Designing a minibinder for a Longimicrobium PIN domain nuclease

The target is the PIN domain nuclease of a toxin-antitoxin system from Longimicrobium.

Target sequence: MNRVLLDTHTFLWLTLEDGRLSSAARAMIDAEDTRALVSIVSLWEIGIKSGIGKLDLPDDFDSFVAAELRKRAIAILDLELAHVYRVHALPLHHRDPFDRMLVAQSLAEGIPVVGRDRELDAYGVDRRW

Starting binder sequence: MIRLKELLEEKVEKLPEPFKELFYDFREYFMSDGDEEYPYDEDEKEIILANFLDFLIDVARRQ

Predicted complex (target, then binder):
Amino acid sequence: MNRVLLDTHTFLWLTLEDGRLSSAARAMIDAEDTRALVSIVSLWEIGIKSGIGKLDLPDDFDSFVAAELRKRAIAILDLELAHVYRVHALPLHHRDPFDRMLVAQSLAEGIPVVGRDRELDAYGVDRRW
Amino acid sequence: MIRLKELLEEKVEKLPEPFKELFYDFREYFMSDGDEEYPYDEDEKEIILANFLDFLIDVARRQ
Repeated sequence: MNRVLLDTHTFLWLTLEDGRLSSAARAMIDAEDTRALVSIVSLWEIGIKSGIGKLDLPDDFDSFVAAELRKRAIAILDLELAHVYRVHALPLHHRDPFDRMLVAQSLAEGIPVVGRDRELDAYGVDRRW
Repeated sequence: MIRLKELLEEKVEKLPEPFKELFYDFREYFMSDGDEEYPYDEDEKEIILANFLDFLIDVARRQ
């Protein structure tokens, strides 16, 4: 079973059926030998942005996430202490802390990230798009 | 308002050091207007920071 970590935009484009999700990324996520993961950090980001009106979802946050995770068999990757230590070992640059936490989780767990943002490559993460 | 700020500082002191450092890195990001997709006003930043702190406290408890 191959595990892949969806970045926040990939999760949103997948669950909202947005055309910005590439055909290759969709094929990887849908492969039968693959288990897609979404970070608890990404879910937190979506929840707070939805709650303050900066992100529109088709339903309330809890209902939307529960339905989409079940529908697509996506598992949640929790944030662990080991991931937090890894964040502090990342190179010091001006960077999005959401990206840094996802990169740290990817590196600590040894799982690739499905994401379009090429700037993640600077961290040495296995990014697929 | 002042009481809310003092309550947030008390909550930060409850975090283990690795999570406390993560919170401060996050706060610096929002104080510098780092989210280019949507600029947040000061009230929105305050809500986000308070919520992120509660999130980290919950994560730390599960360790």

Every structure and binding effect described here is a computational prediction, not a measurement.

The first trial makes the substitution F52H in the binder's third helix, where the phenylalanine rests against target W44 and M101. Is this predicted to disrupt association with the target? Yes, modelled association is weaker, so the starting binder remains the working design, the best one so far. Histidine keeps the contact with W44 but loses M101, while binder F30 picks up target F98. A smaller, more polar ring probably suits this hydrophobic patch less well.

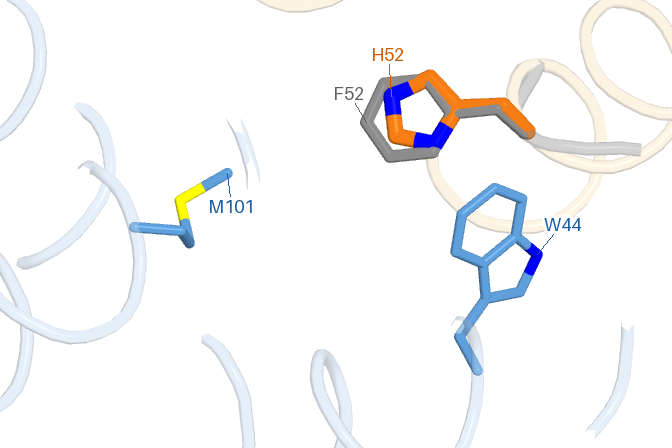
F52H with target W44 and M101, showing the old side chain in gray, the new one in orange and target residues in blue. In every panel, a dashed line is a polar contact in that particular model; the description keeps to bonds found in a majority of the models.

Binder Y38 lies in a loop and only grazes target K54. Judge the Y38L variant: does predicted binding drop? No, it holds steady, and the substitution is set aside. Leucine makes no lasting contact with the target, which suggests that the tyrosine's glancing touch contributes little.

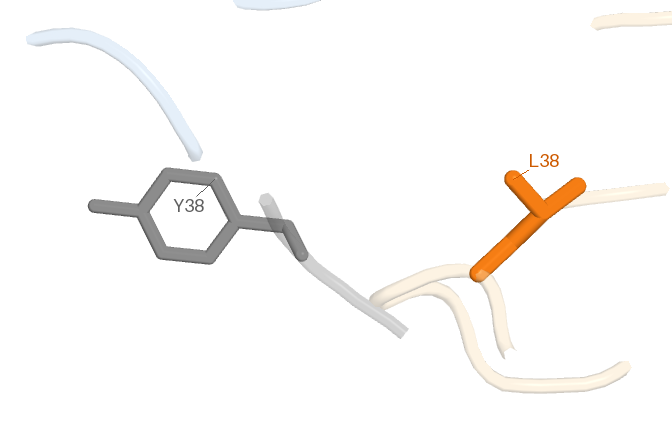
Y38L, with the old binder overlaid on the new pose and no target residue near enough to draw.

In the binder's second helix, D25 just brushes target H88. Is the D25E variant predicted to be a stronger binder? No, it binds about as well in the model, and D25 stays. The longer glutamate forms a salt bridge with target R100. Such a pair may gain little overall, because both charges give up some contact with water and both side chains lose freedom of movement.

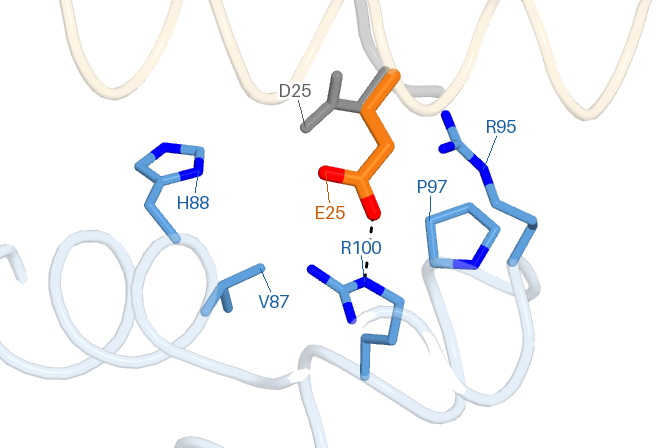
D25E with target V87, H88, R95, P97 and R100.

F52Y adds a hydroxyl to the binder ring that lies against target W44 and M101. If this variant were built, would it be expected to beat the working design? Probably not; they would be even, so F52 is retained. Tyrosine holds W44 and loses M101, and binder L22 gains a contact with target H88. Histidine also lost M101 yet fared worse, so ring size and character probably matter more than that one contact.

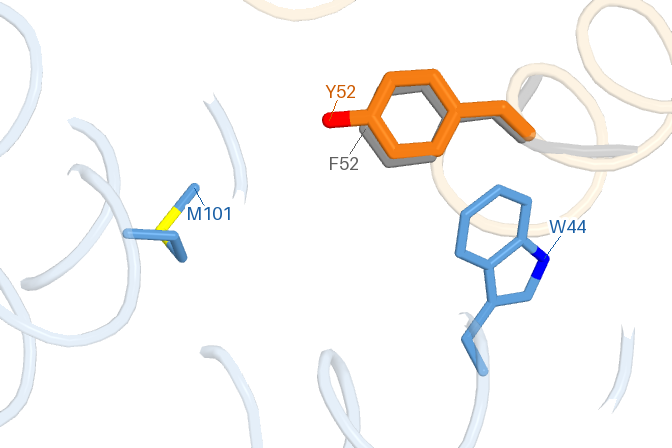
F52Y with target W44 and M101.

Y38F takes the hydroxyl off the binder loop residue that skims target K54. What does it do to the predicted interaction? Nothing notable, and the working design is unchanged. Phenylalanine, like leucine, finds no stable partner on the target, so the hydroxyl appears dispensable.

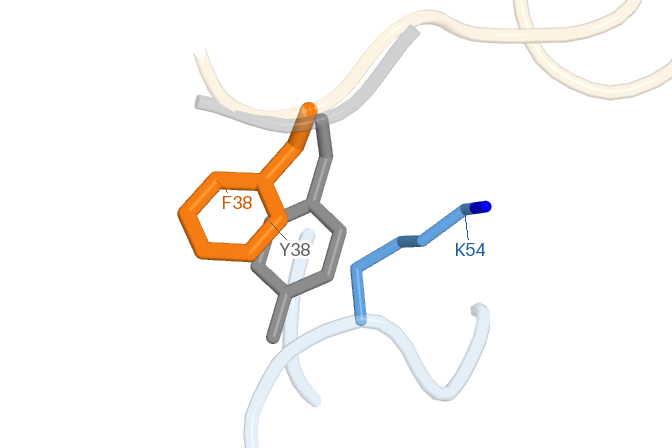
Y38F with target K54.

Binder E21, in the second helix, leans on target H88. Does E21Q disrupt the modelled association? No, association is unaffected, and E21 is kept. Glutamine has nearly the same shape and makes the same contact, so the negative charge seems unimportant here.

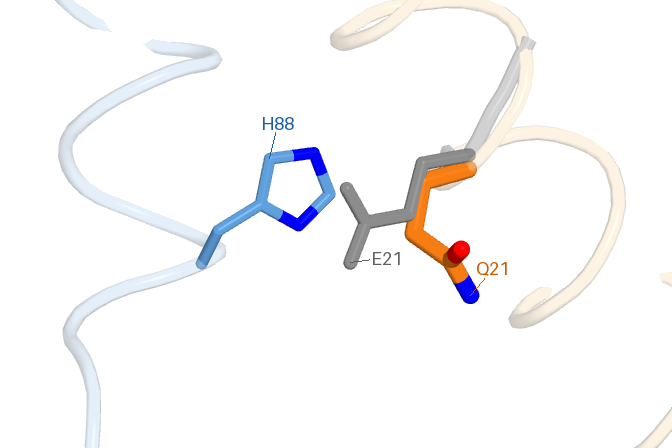
E21Q with target H88.

Further along that helix, binder F26 sits against target W44, P97 and F98. Judge the F26V variant: does predicted binding drop? No, it climbs, and this variant becomes the working design. Valine keeps P97 and F98 but no longer reaches W44. Elsewhere, binder I48 now meets W44 and binder F30 meets target F98, while binder Y29 loses touch with target R95. A plausible reading is that the bulky ring crowds this spot, and a compact hydrophobic side chain lets its neighbors settle onto the target.

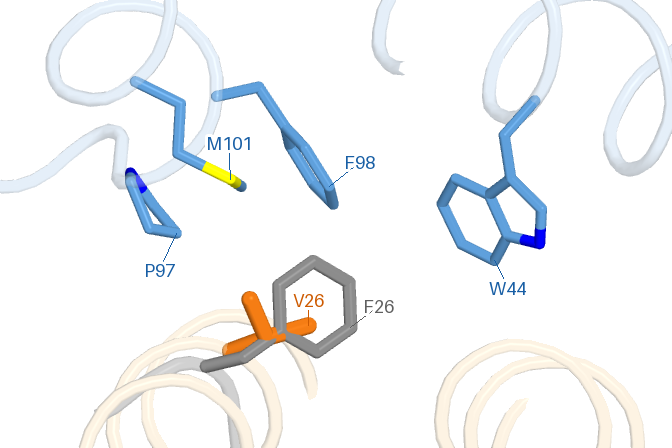
F26V with target W44, P97, F98 and M101.

With V26 in place, binder Y38 lies more fully against target K54. Is a Y38F variant of this design predicted to bind more strongly? No, it binds about as well in the model, and Y38 stays. Phenylalanine only grazes K54, so even the tyrosine's closer contact seems to be worth little.

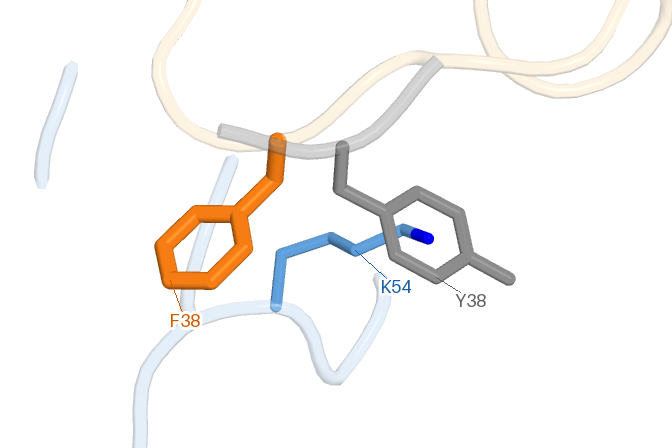
Y38F in the V26 design, with target K54.

The binder's last residue, Q63, hydrogen-bonds to the backbone of target L79 and L81 and rests against E80 and L81. Would a Q63N variant be expected to outdo the working design? Probably not; they would be level, and the substitution is dropped. The shorter asparagine gives up the bond to L79 but keeps the other contacts, which apparently suffice.

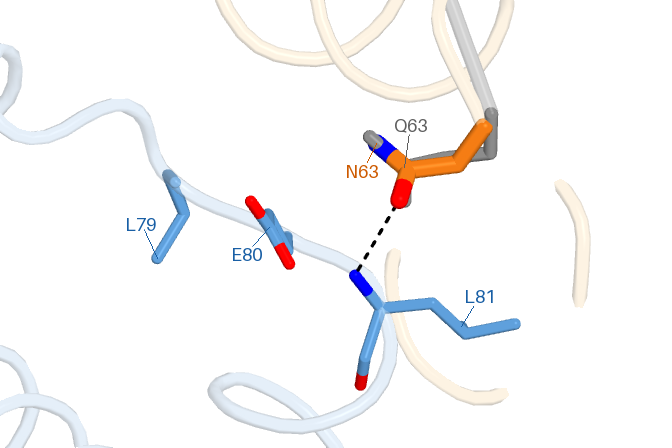
Q63N with target L79, E80 and L81.

Q63F puts an aromatic ring in place of the binder amide that bonds to the backbone of target L79 and L81. What happens to the predicted interaction? It holds without improving, so Q63 remains. Phenylalanine lies against E80 and L81 but makes neither hydrogen bond. Binder R62 now bonds to the L79 backbone and forms a salt bridge with target E80, which may make up for the loss.

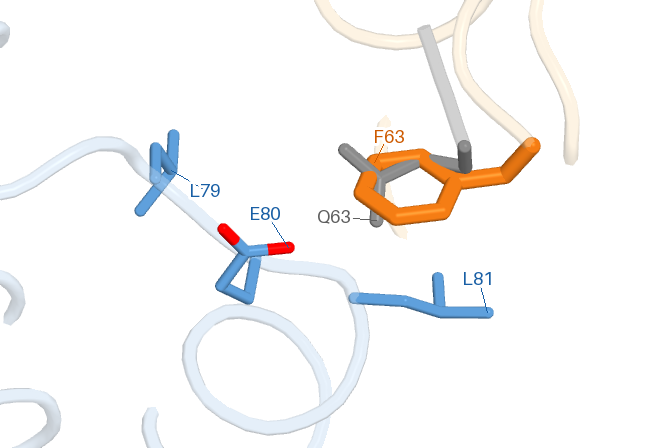
Q63F with target L79, E80 and L81.

Y38L is now tried in the V26 design, where the binder's tyrosine lies against target K54. Is association predicted to suffer? No, it is unaffected, and the working design stands. Leucine again has no steady hold on the target. Binder Y29 also regains target R95 and loses a hydrogen bond to target D96. Position 38 seems to tolerate all three side chains tried.

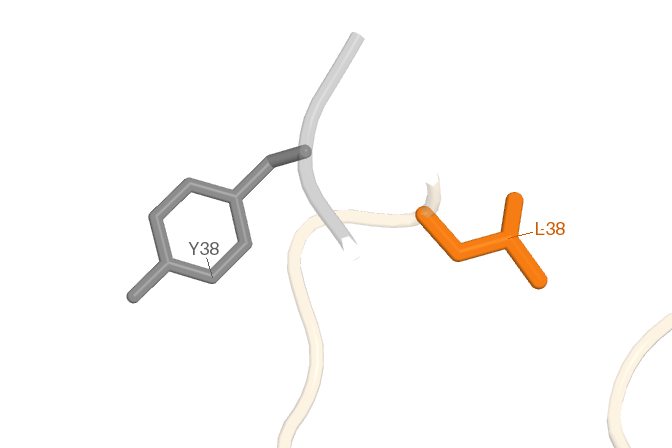
Y38L in the V26 design, with the old binder overlaid on the new pose and no target residue near enough to draw.

Q63E replaces the amide of the binder's last side chain, which touches target L79, E80 and L81, with a carboxylate. Does predicted binding drop? Yes, it drops, and Q63 is kept. Glutamate retains its hydrogen bond and packing with L81 but loses L79 and E80. Asparagine and phenylalanine both lost the L79 bond without penalty, so the likelier cause is the added negative charge beside the acidic E80.

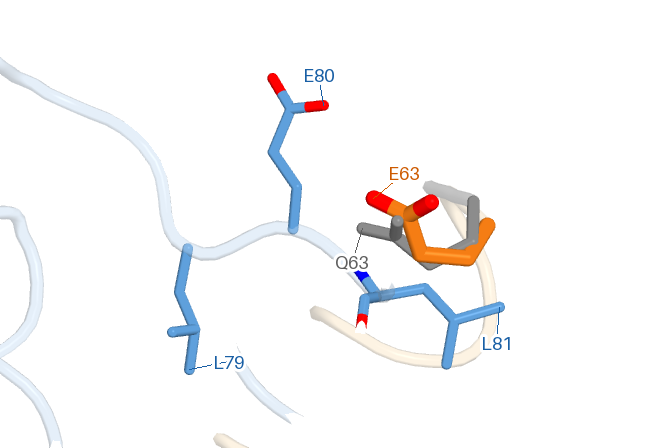
Q63E with target L79, E80 and L81.

F52L swaps the binder ring that contacts target W44 and M101 for a branched aliphatic side chain. Is this variant a stronger binder in the model? No, it is predicted to be far weaker, and F52 stays. Leucine touches W44 but not M101, and binder V26 loses target F98. Hydrophobicity alone seems insufficient: a broad, flat ring probably fills the space by W44 and supports the nearby packing. Leucine is tested only alongside V26, however, where a large residue at 52 may matter more.

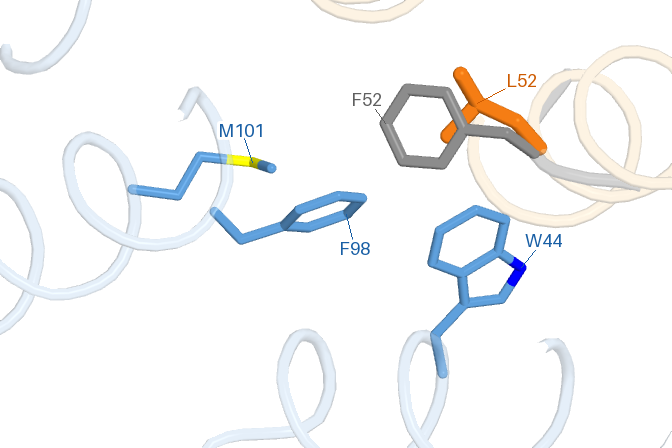
F52L with target W44, F98 and M101.

E21Y places an aromatic ring where the binder's glutamate leans on target H88. If built, would this variant be expected to beat the working design? Probably not; the two would be even, so E21 remains. Tyrosine makes only faint contact with H88. With glutamine also neutral, this position appears to have little influence.

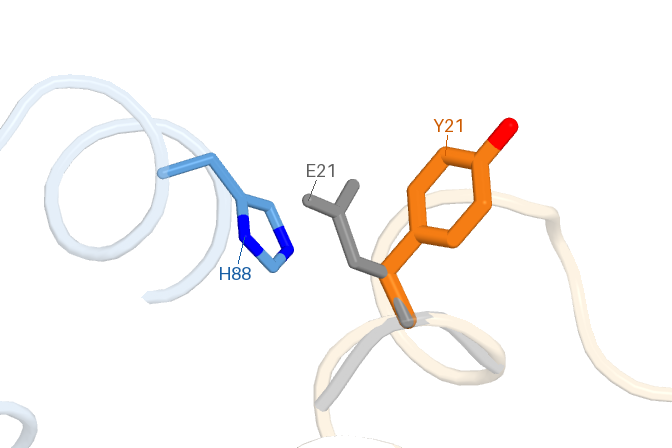
E21Y with target H88.

Binder Y29, in the second helix, hydrogen-bonds to target D96 and lies against D96, P97 and F98. What does Y29F do to the predicted interaction? It tightens it, and the substitution joins V26 in the working design. Phenylalanine keeps all three packing contacts without the hydrogen bond. The contacts alone do not explain the gain, but partly burying the hydroxyl may cost more in lost hydration than its bond repays.

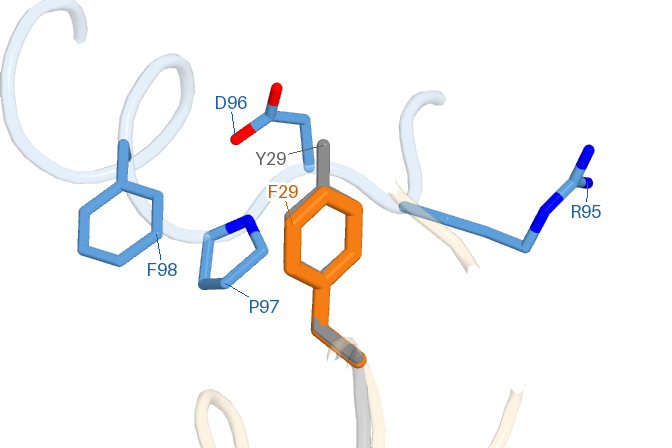
Y29F with target R95, D96, P97 and F98.

In the design carrying V26 and F29, binder D25 has only a slight contact with target P97. Does D25E disrupt the predicted association? No, association is unaffected, and the substitution is not adopted. Glutamate settles against P97 and again pairs with target R100, while binder Q63 loses its bond to the backbone of target L79. As before, the salt bridge seems to bring no net benefit.

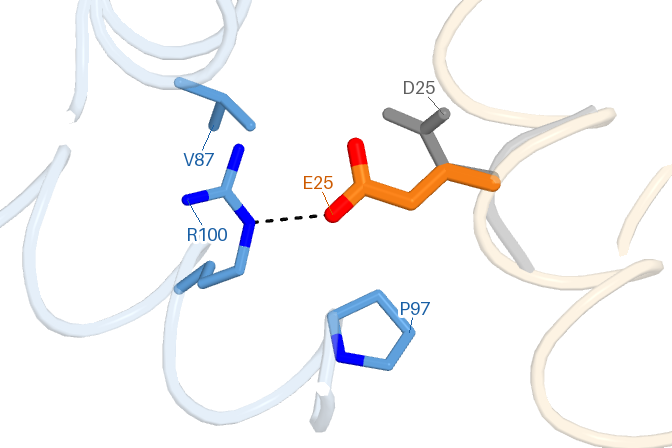
D25E in the V26 and F29 design, with target V87, P97 and R100.

The best design overall carries F26V and Y29F. It is predicted to bind better than the starting binder, and its interface is modelled with confidence.

Final binder sequence: MIRLKELLEEKVEKLPEPFKELFYDVREFFMSDGDEEYPYDEDEKEIILANFLDFLIDVARRQ

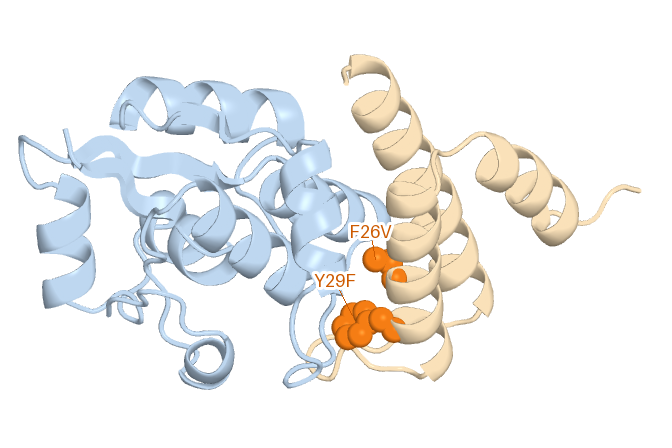
The final complex, with the target in pale blue, the binder in pale orange and the side chains changed from the start as orange spheres.

For this target, the predictions favor well-fitted hydrophobic packing around W44, P97 and F98. On the binder, that means a compact side chain such as valine at 26, phenylalanine in preference to tyrosine at 29, and a large aromatic ring at 52, where phenylalanine is best supported and tyrosine matches it in the starting design.

Other binder residues complete the modelled interface, though no trial tests them. P18, F19 and L22 cover target L81, V84, Y85 and M101, and F30 meets target F98. Binder I48, N51 and F55 surround target W44, while binder Y40 and E44 engage target I52 and K54.

Binder positions 21, 25 and 38 tolerate every substitution tried, and 63 accepts the uncharged side chains tested. The predictions argue against histidine and especially leucine at 52, a bulky phenylalanine at 26, and a negative charge at 63 beside target E80. They also caution against assuming that an extra salt bridge or hydrogen bond will strengthen binding.